Editing a nanobody against a filamentous hemagglutinin domain

The binder covers a largely hydrophobic stretch of β-strands and neighbouring loops on a filamentous hemagglutinin N-terminal domain-containing protein from Arcobacteraceae. Every structure and every effect on binding here is computed, and none is measured.

Target sequence: MFFNHEYKNQFRILKGGLVSLVVASNLYGAPTGGTVVSGTATINQNGNTTNINQSSNKAIINWQDFSIKSNETVNFNQPNANSITLNRVIGNEKSIIDGALNANGQVWLVNSNGVLFGKNAKVNTAGI

Starting nanobody (VHH): QVQLVESGGGLVQAGDSLRLSCAASGRTFSTNAMGWFRQALGKEREFVAVILVPFDETYYTDSVKGRFTISRDNAKNTVYLQMNSLKPEDTAVYYCARIRKRGFVFNISDASFVYWGQGTQVTVSS

Folding the sequences together gives this model.
Amino acid sequence: MFFNHEYKNQFRILKGGLVSLVVASNLYGAPTGGTVVSGTATINQNGNTTNINQSSNKAIINWQDFSIKSNETVNFNQPNANSITLNRVIGNEKSIIDGALNANGQVWLVNSNGVLFGKNAKVNTAGI
Amino acid sequence: QVQLVESGGGLVQAGDSLRLSCAASGRTFSTNAMGWFRQALGKEREFVAVILVPFDETYYTDSVKGRFTISRDNAKNTVYLQMNSLKPEDTAVYYCARIRKRGFVFNISDASFVYWGQGTQVTVSS
């Protein structure tokens, strides 16, 4: 697996007792704003886990953003190993995958702002 | 094994059109993402166009939008790149590429494509 871009959090502390900036690049953890635009699926988010339950063989989901923090899990539950979910990010944020992404079929993610895999990313899909 | 065979390259004049073909062997075409990349002399290989075959969704790099069209023929397991209004800066070796059969695709970039054709030269004279 090749990473084209490395995501970096920037945290800066100035000498002299000032704390001038704490940048929390994780403001948009877990995928948000999901809308199924083709096919049939449900999106349920509880705590740090997002479950996408797809009943059609193919589905398209539009998202405002799609990132997974290191302590988060996204599960795609699909009818079979040949099923495909196309995830399109329509918002303005890069996708940072640093947590668990699990699927029993294929998962495609398209983001014109870029997709980065963090060192804690755990991607498990059907792929025999 | 996956084999990708490009054809249709050549020498043309600015403003001309060319159609590139990429035939894919022996595989279920309908579950794939296939695309075209190009490499000009002395430059890094760059993304040109991709088709997400199961969804009939297409994406293009900005410099070719409105001039290039990617399409597919499922019966022939073939992807085409129709290149109109060619410019000298389109001169490059054009590569057909396909994602890994196992289906996890992040980002439509060079790193997601693991099967590559040998390339076909397109030269556009001014």

Residues are numbered sequentially along each chain, without an antibody scheme. At the start, the binder's CDR2 lies against target K58, I60, I84, L86 and W108, while CDR3 pairs its backbone with target V107 and L109. Each mutant is made from the best design so far, called the baseline, and compared with it. All edits are on the binder.

Problem: Is N32→Y, in CDR1, a good or a bad idea for binding?

Solution: Neither, really, as predicted binding holds steady. Asparagine and tyrosine both merely graze target W108, so the added ring finds little to do. The baseline keeps N32.

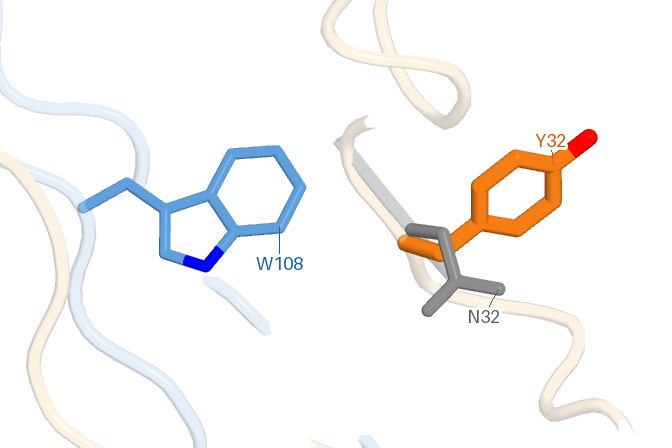
N32→Y beside target W108, with the old side chain gray, the new one orange and the target blue. Throughout, dashed lines are the polar contacts of just the one model drawn; a bond that most other predictions lack is treated as absent in the text.

Problem: How would you describe the impact of G103→E with V105→S, both in CDR3?

Solution: Negative, by prediction, so neither is kept. Binder G103 pairs its backbone with target V107, whereas E103 makes a backbone hydrogen bond to target W108. Binder V105 pairs with target V107 and L109 and rests on W108, but serine makes only glancing contacts. The binder shifts position, plausibly because its strand pairing loosens.

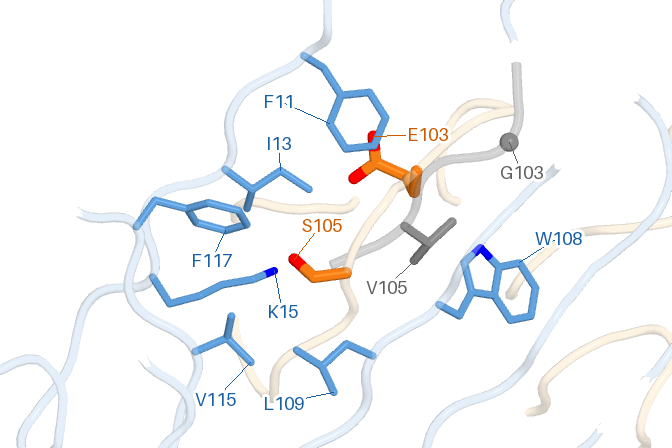
V105→S and G103→E, with target residues including W108, L109, V115 and F117.

Problem: Does the CDR3 mutant G103→P with F104→R hold more or less affinity than the baseline?

Solution: It is predicted to hold more, and becomes the baseline. Proline loses glycine's backbone bond to target V107. Arginine gives up phenylalanine's hydrophobic contacts, making a backbone hydrogen bond to target T125 and touching G127. Binder R100 and R102 gain hydrogen bonds to target I128 and N82, respectively.

Binder F106 now pairs with target V107 and L109 and lies on W108, the role binder V105 has in the starting design. This suggests that CDR3 slides by one residue into a better fit, though neither edit can be credited alone.

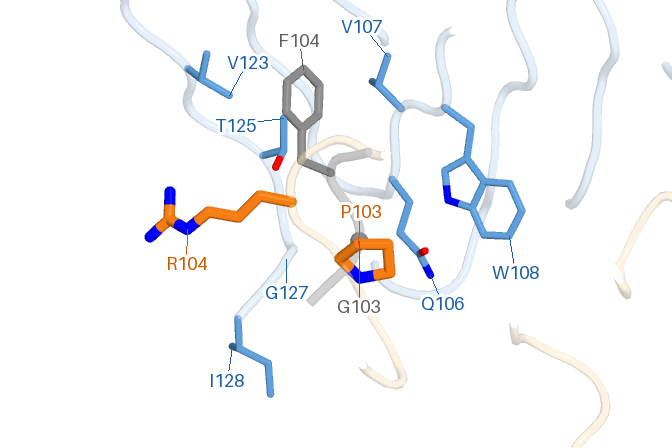
F104→R and G103→P, with target residues including V107, W108, T125 and G127.

Problem: Would P54→A in CDR2 with F106→Y in CDR3 make a stronger or a weaker candidate?

Solution: Much weaker, the prediction says, and the baseline stands. Alanine keeps the backbone hydrogen bond to target K58 but loses proline's contacts with target I84 and W108. Binder A33 and I99 also leave that tryptophan. Tyrosine reproduces the contacts of F106, which points suspicion at the missing proline ring without clearing the added hydroxyl.

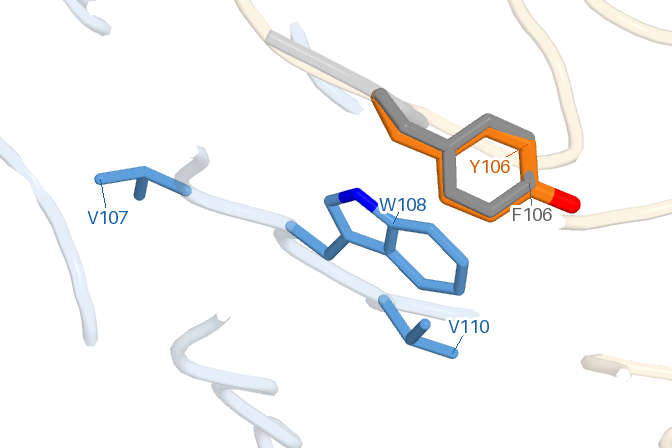
F106→Y beside target V107, W108 and V110.

Problem: Judge F55→E, in CDR2: does binding drop, hold or climb?

Solution: Predicted binding drops steeply, so F55 stays. Its ring sits among target K58, I60, I84, L86 and W108, whereas the mutant cannot be placed reliably on the target. A charged carboxylate probably suits this mostly greasy patch poorly, even with a lysine nearby.

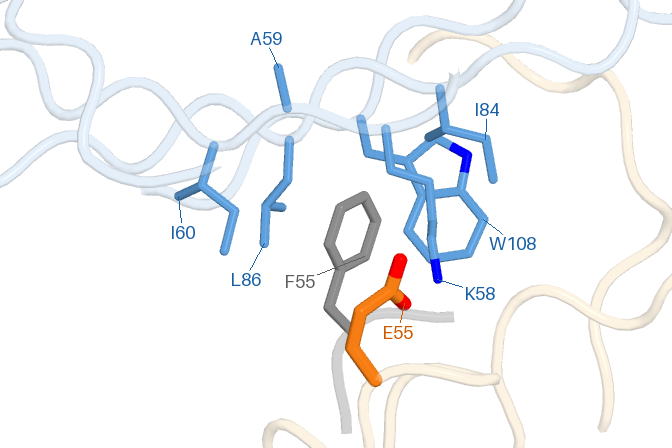
F55→E, laid onto the baseline's pose, with target K58, A59, I60, I84, L86 and W108.

Problem: What does F55→I in CDR2 with R104→S in CDR3 do to affinity?

Solution: It greatly lowers predicted affinity, and both edits are discarded. They replace the ring in the hydrophobic patch and the arginine that meets target T125 and G127, and no dependable binding arrangement emerges. Isoleucine may be the wrong shape despite being hydrophobic, but serine could share the blame.

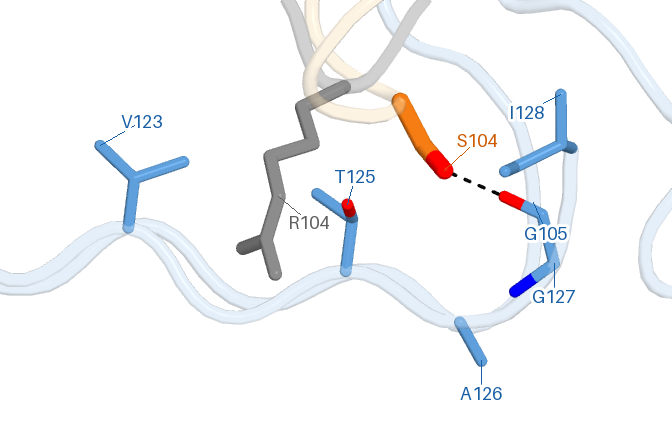
R104→S, with target residues including V123, T125, A126 and G127.

Problem: Is T31→V in CDR1 with F55→L in CDR2 a good or a bad idea?

Solution: A bad one, with a large fall in modelled binding, so the baseline is unchanged. Valine settles against target I84 and W108, where threonine only brushes the tryptophan. Leucine, however, retains just target K58 and L86 from phenylalanine's patch. The binder moves, and its P54 loses hold of target K58 and W108. Taken together, the mutants at position 55 suggest that the patch prefers a broad aromatic ring.

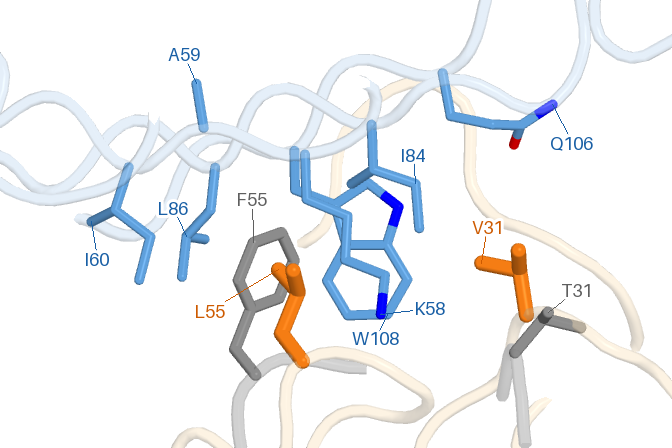
F55→L and T31→V, with target residues including K58, I60, I84, L86 and W108.

Problem: How would you describe the impact of N107→T, in CDR3?

Solution: Positive, as computed, and T107 joins the baseline. Asparagine lies against target V115, while threonine reaches both V115 and F117. Its methyl group probably suits these nonpolar neighbours, and its branched shape tends to favor a strand. Binder R104 also gains a backbone bond with target V107, although binder V105 leaves target F117 and binder R100 loses its bond to target I128.

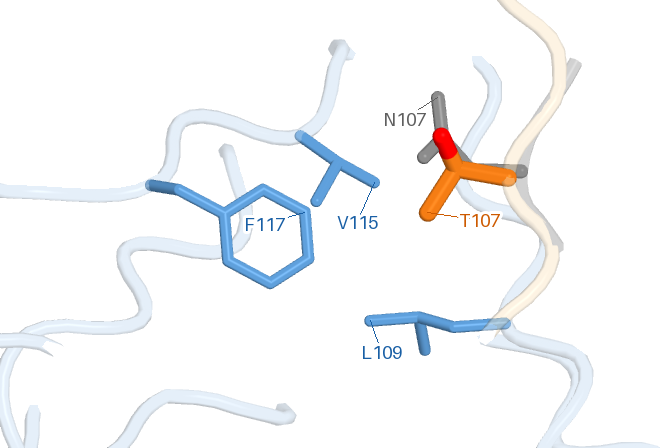
N107→T beside target L109, V115 and F117.

Problem: Does Y59→W in CDR2 with F106→V in CDR3 retain more or less affinity than the baseline?

Solution: It is expected to retain less, so neither edit carries forward. Tryptophan keeps tyrosine's contact with target V110 and adds R88. Valine preserves the strand pairing and still meets target W108. Binder F55, however, loses its contact with that tryptophan, which may outweigh the gain.

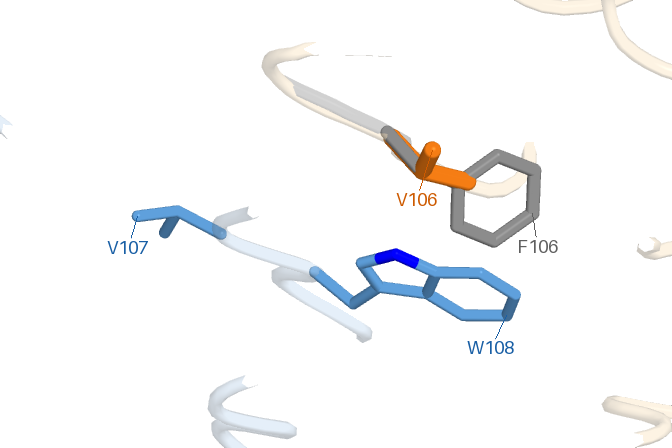
F106→V beside target V107 and W108.

Problem: Would N32→P in CDR1 with I99→T in CDR3 make a stronger or a weaker candidate?

Solution: Stronger, by prediction, and both edits enter the baseline. Proline rests against target W108, which asparagine hardly reaches, while threonine gives up isoleucine's contact there and finds no lasting partner. Binder P103 moves onto the same tryptophan as binder A33 leaves it. The two prolines may cradle it better, but the edits are not tested separately.

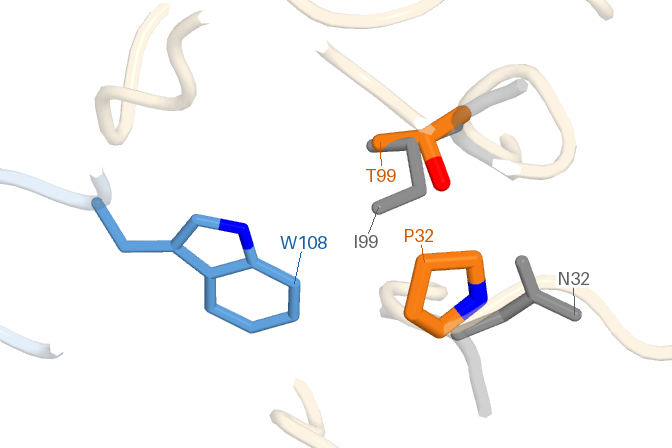
N32→P and I99→T around target W108.

Problem: Judge P32→L in CDR1 with L52→M in CDR2: does binding drop, hold or climb?

Solution: Modelled binding drops, and the baseline stays. Leucine only skims target W108. Methionine keeps the contacts with target L86 and W108 and adds V110, and binder A33 returns to the tryptophan. Losing proline's snug fit may be the cost, though methionine's flexibility could also contribute.

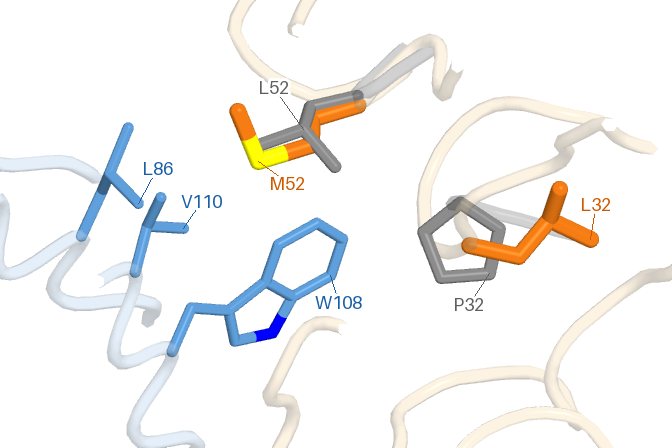
L52→M and P32→L with target L86, W108 and V110.

Problem: What does P103→D with F106→L, both in CDR3, do to affinity?

Solution: It lowers computed affinity sharply, and neither is kept. Aspartate loses proline's contact with target W108 and scarcely reaches Q106. Leucine maintains the backbone bonds to target V107 and L109 and the contact with W108. The visible loss is at position 103, although a smaller side chain at 106 may matter too.

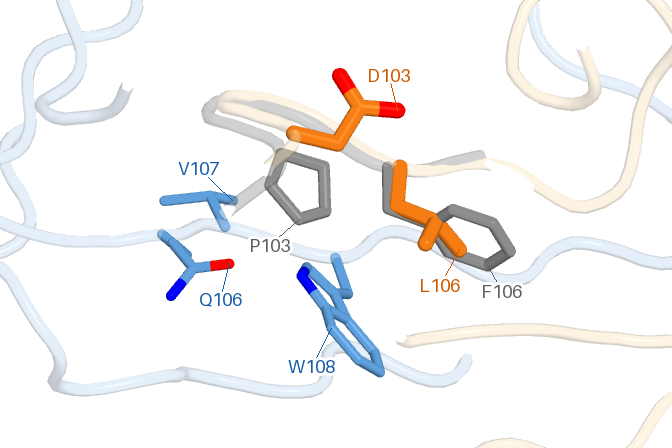
F106→L and P103→D with target Q106, V107 and W108.

Problem: Is I108→G, in CDR3, a good or a bad idea for binding?

Solution: A bad idea, since predicted binding falls a long way, and isoleucine stays. Binder I108 leans on target V110, whereas glycine has no persistent contact. The edit removes a hydrophobic side chain and probably also loosens the backbone next to the paired strand.

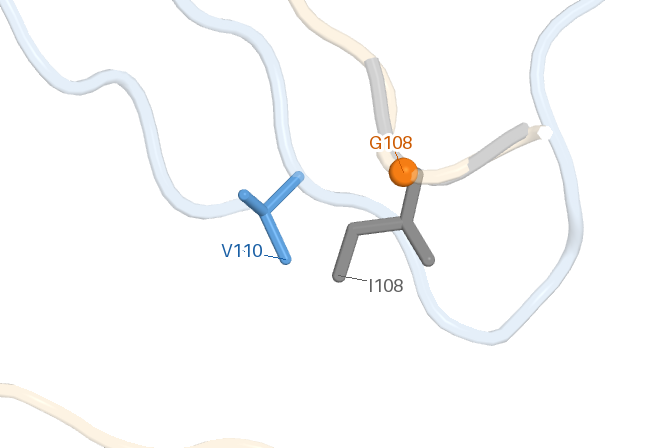
I108→G beside target V110.

Problem: How would you describe the impact of P103→I with F106→D, both in CDR3?

Solution: Strongly negative in the prediction, so the baseline holds. Both original residues lie on target W108, and binder F106 also pairs with the target strand. The mutant's placement is too uncertain to reveal new contacts. Aspartate is plausibly a poor match for a hydrophobic strand, but the loss of proline may add to the damage.

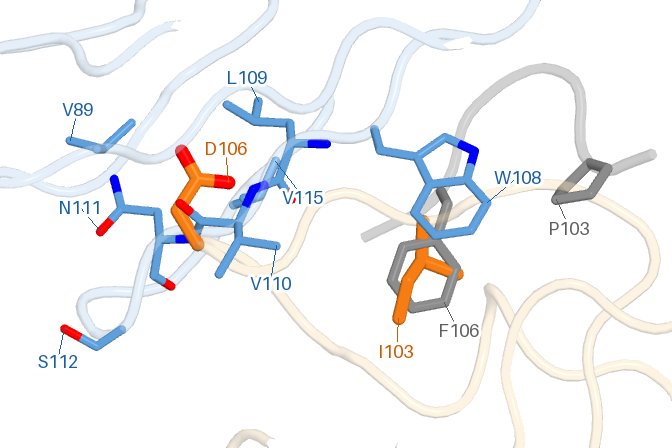
F106→D and P103→I, laid onto the baseline's pose, with target residues including W108, L109 and V110.

Problem: Does R104→K, in CDR3, retain more or less affinity than the baseline?

Solution: It is predicted to retain about the same, and R104 remains. Lysine keeps the backbone bond to target V107 and the contact with T125, losing only A126. Either long, positively charged side chain appears to serve.

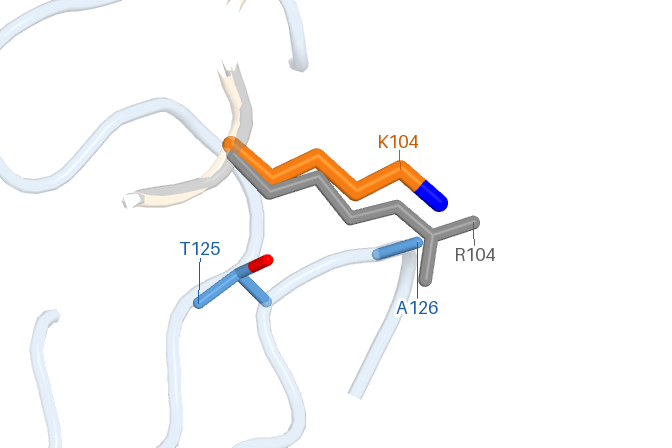
R104→K beside target T125 and A126.

Problem: Would P103→L, in CDR3, make a stronger or a weaker candidate?

Solution: Weaker, as modelled, so proline stays. Leucine still meets target W108, and binder R104 even gains a hydrogen bond to the backbone of target A126. The contacts do not explain the decline, and proline may help mainly by restraining the loop.

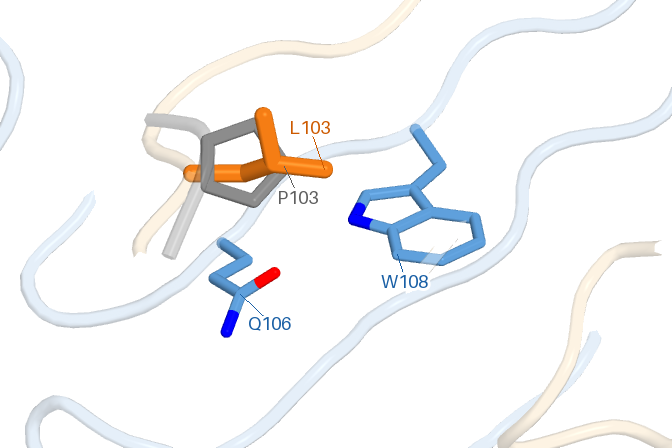
P103→L beside target Q106 and W108.

The best design overall carries N32→P, I99→T, G103→P, F104→R and N107→T. It is predicted to bind far better than the start, with a confidently modelled interface.

Final sequence: QVQLVESGGGLVQAGDSLRLSCAASGRTFSTPAMGWFRQALGKEREFVAVILVPFDETYYTDSVKGRFTISRDNAKNTVYLQMNSLKPEDTAVYYCARTRKRPRVFTISDASFVYWGQGTQVTVSS

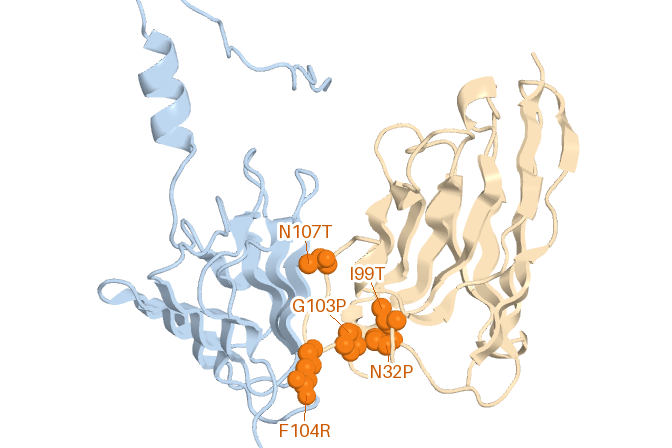
The whole final complex, with the target pale blue, the binder pale orange and the side chains that differ from the start as orange spheres.

The predictions favor a binder that surrounds target W108 with nonpolar side chains, here P32, L52, P54, F55, P103 and F106. Phenylalanine is preferred at binder position 55, where it also spans target K58, I60, I84 and L86. Proline is preferred at 103, and probably at 32 and 54, although the evidence for those two comes from paired edits. Nearby, binder Y59 covers target V110, and binder E57 forms a salt bridge with target R88 whose value goes untested.

In CDR3, the predictions favor backbone pairing with target V107 and L109 through binder positions 104 and 106. Arginine or lysine serves at 104, and every mutant that replaces F106 fares worse, always alongside another edit. Threonine at binder 107 suits target V115 and F117, and isoleucine at binder 108 supplies hydrophobic bulk against target V110. The changes to avoid are a negative charge in the hydrophobic patch, a smaller side chain at 55, glycine at 108 and the loss of the interface prolines.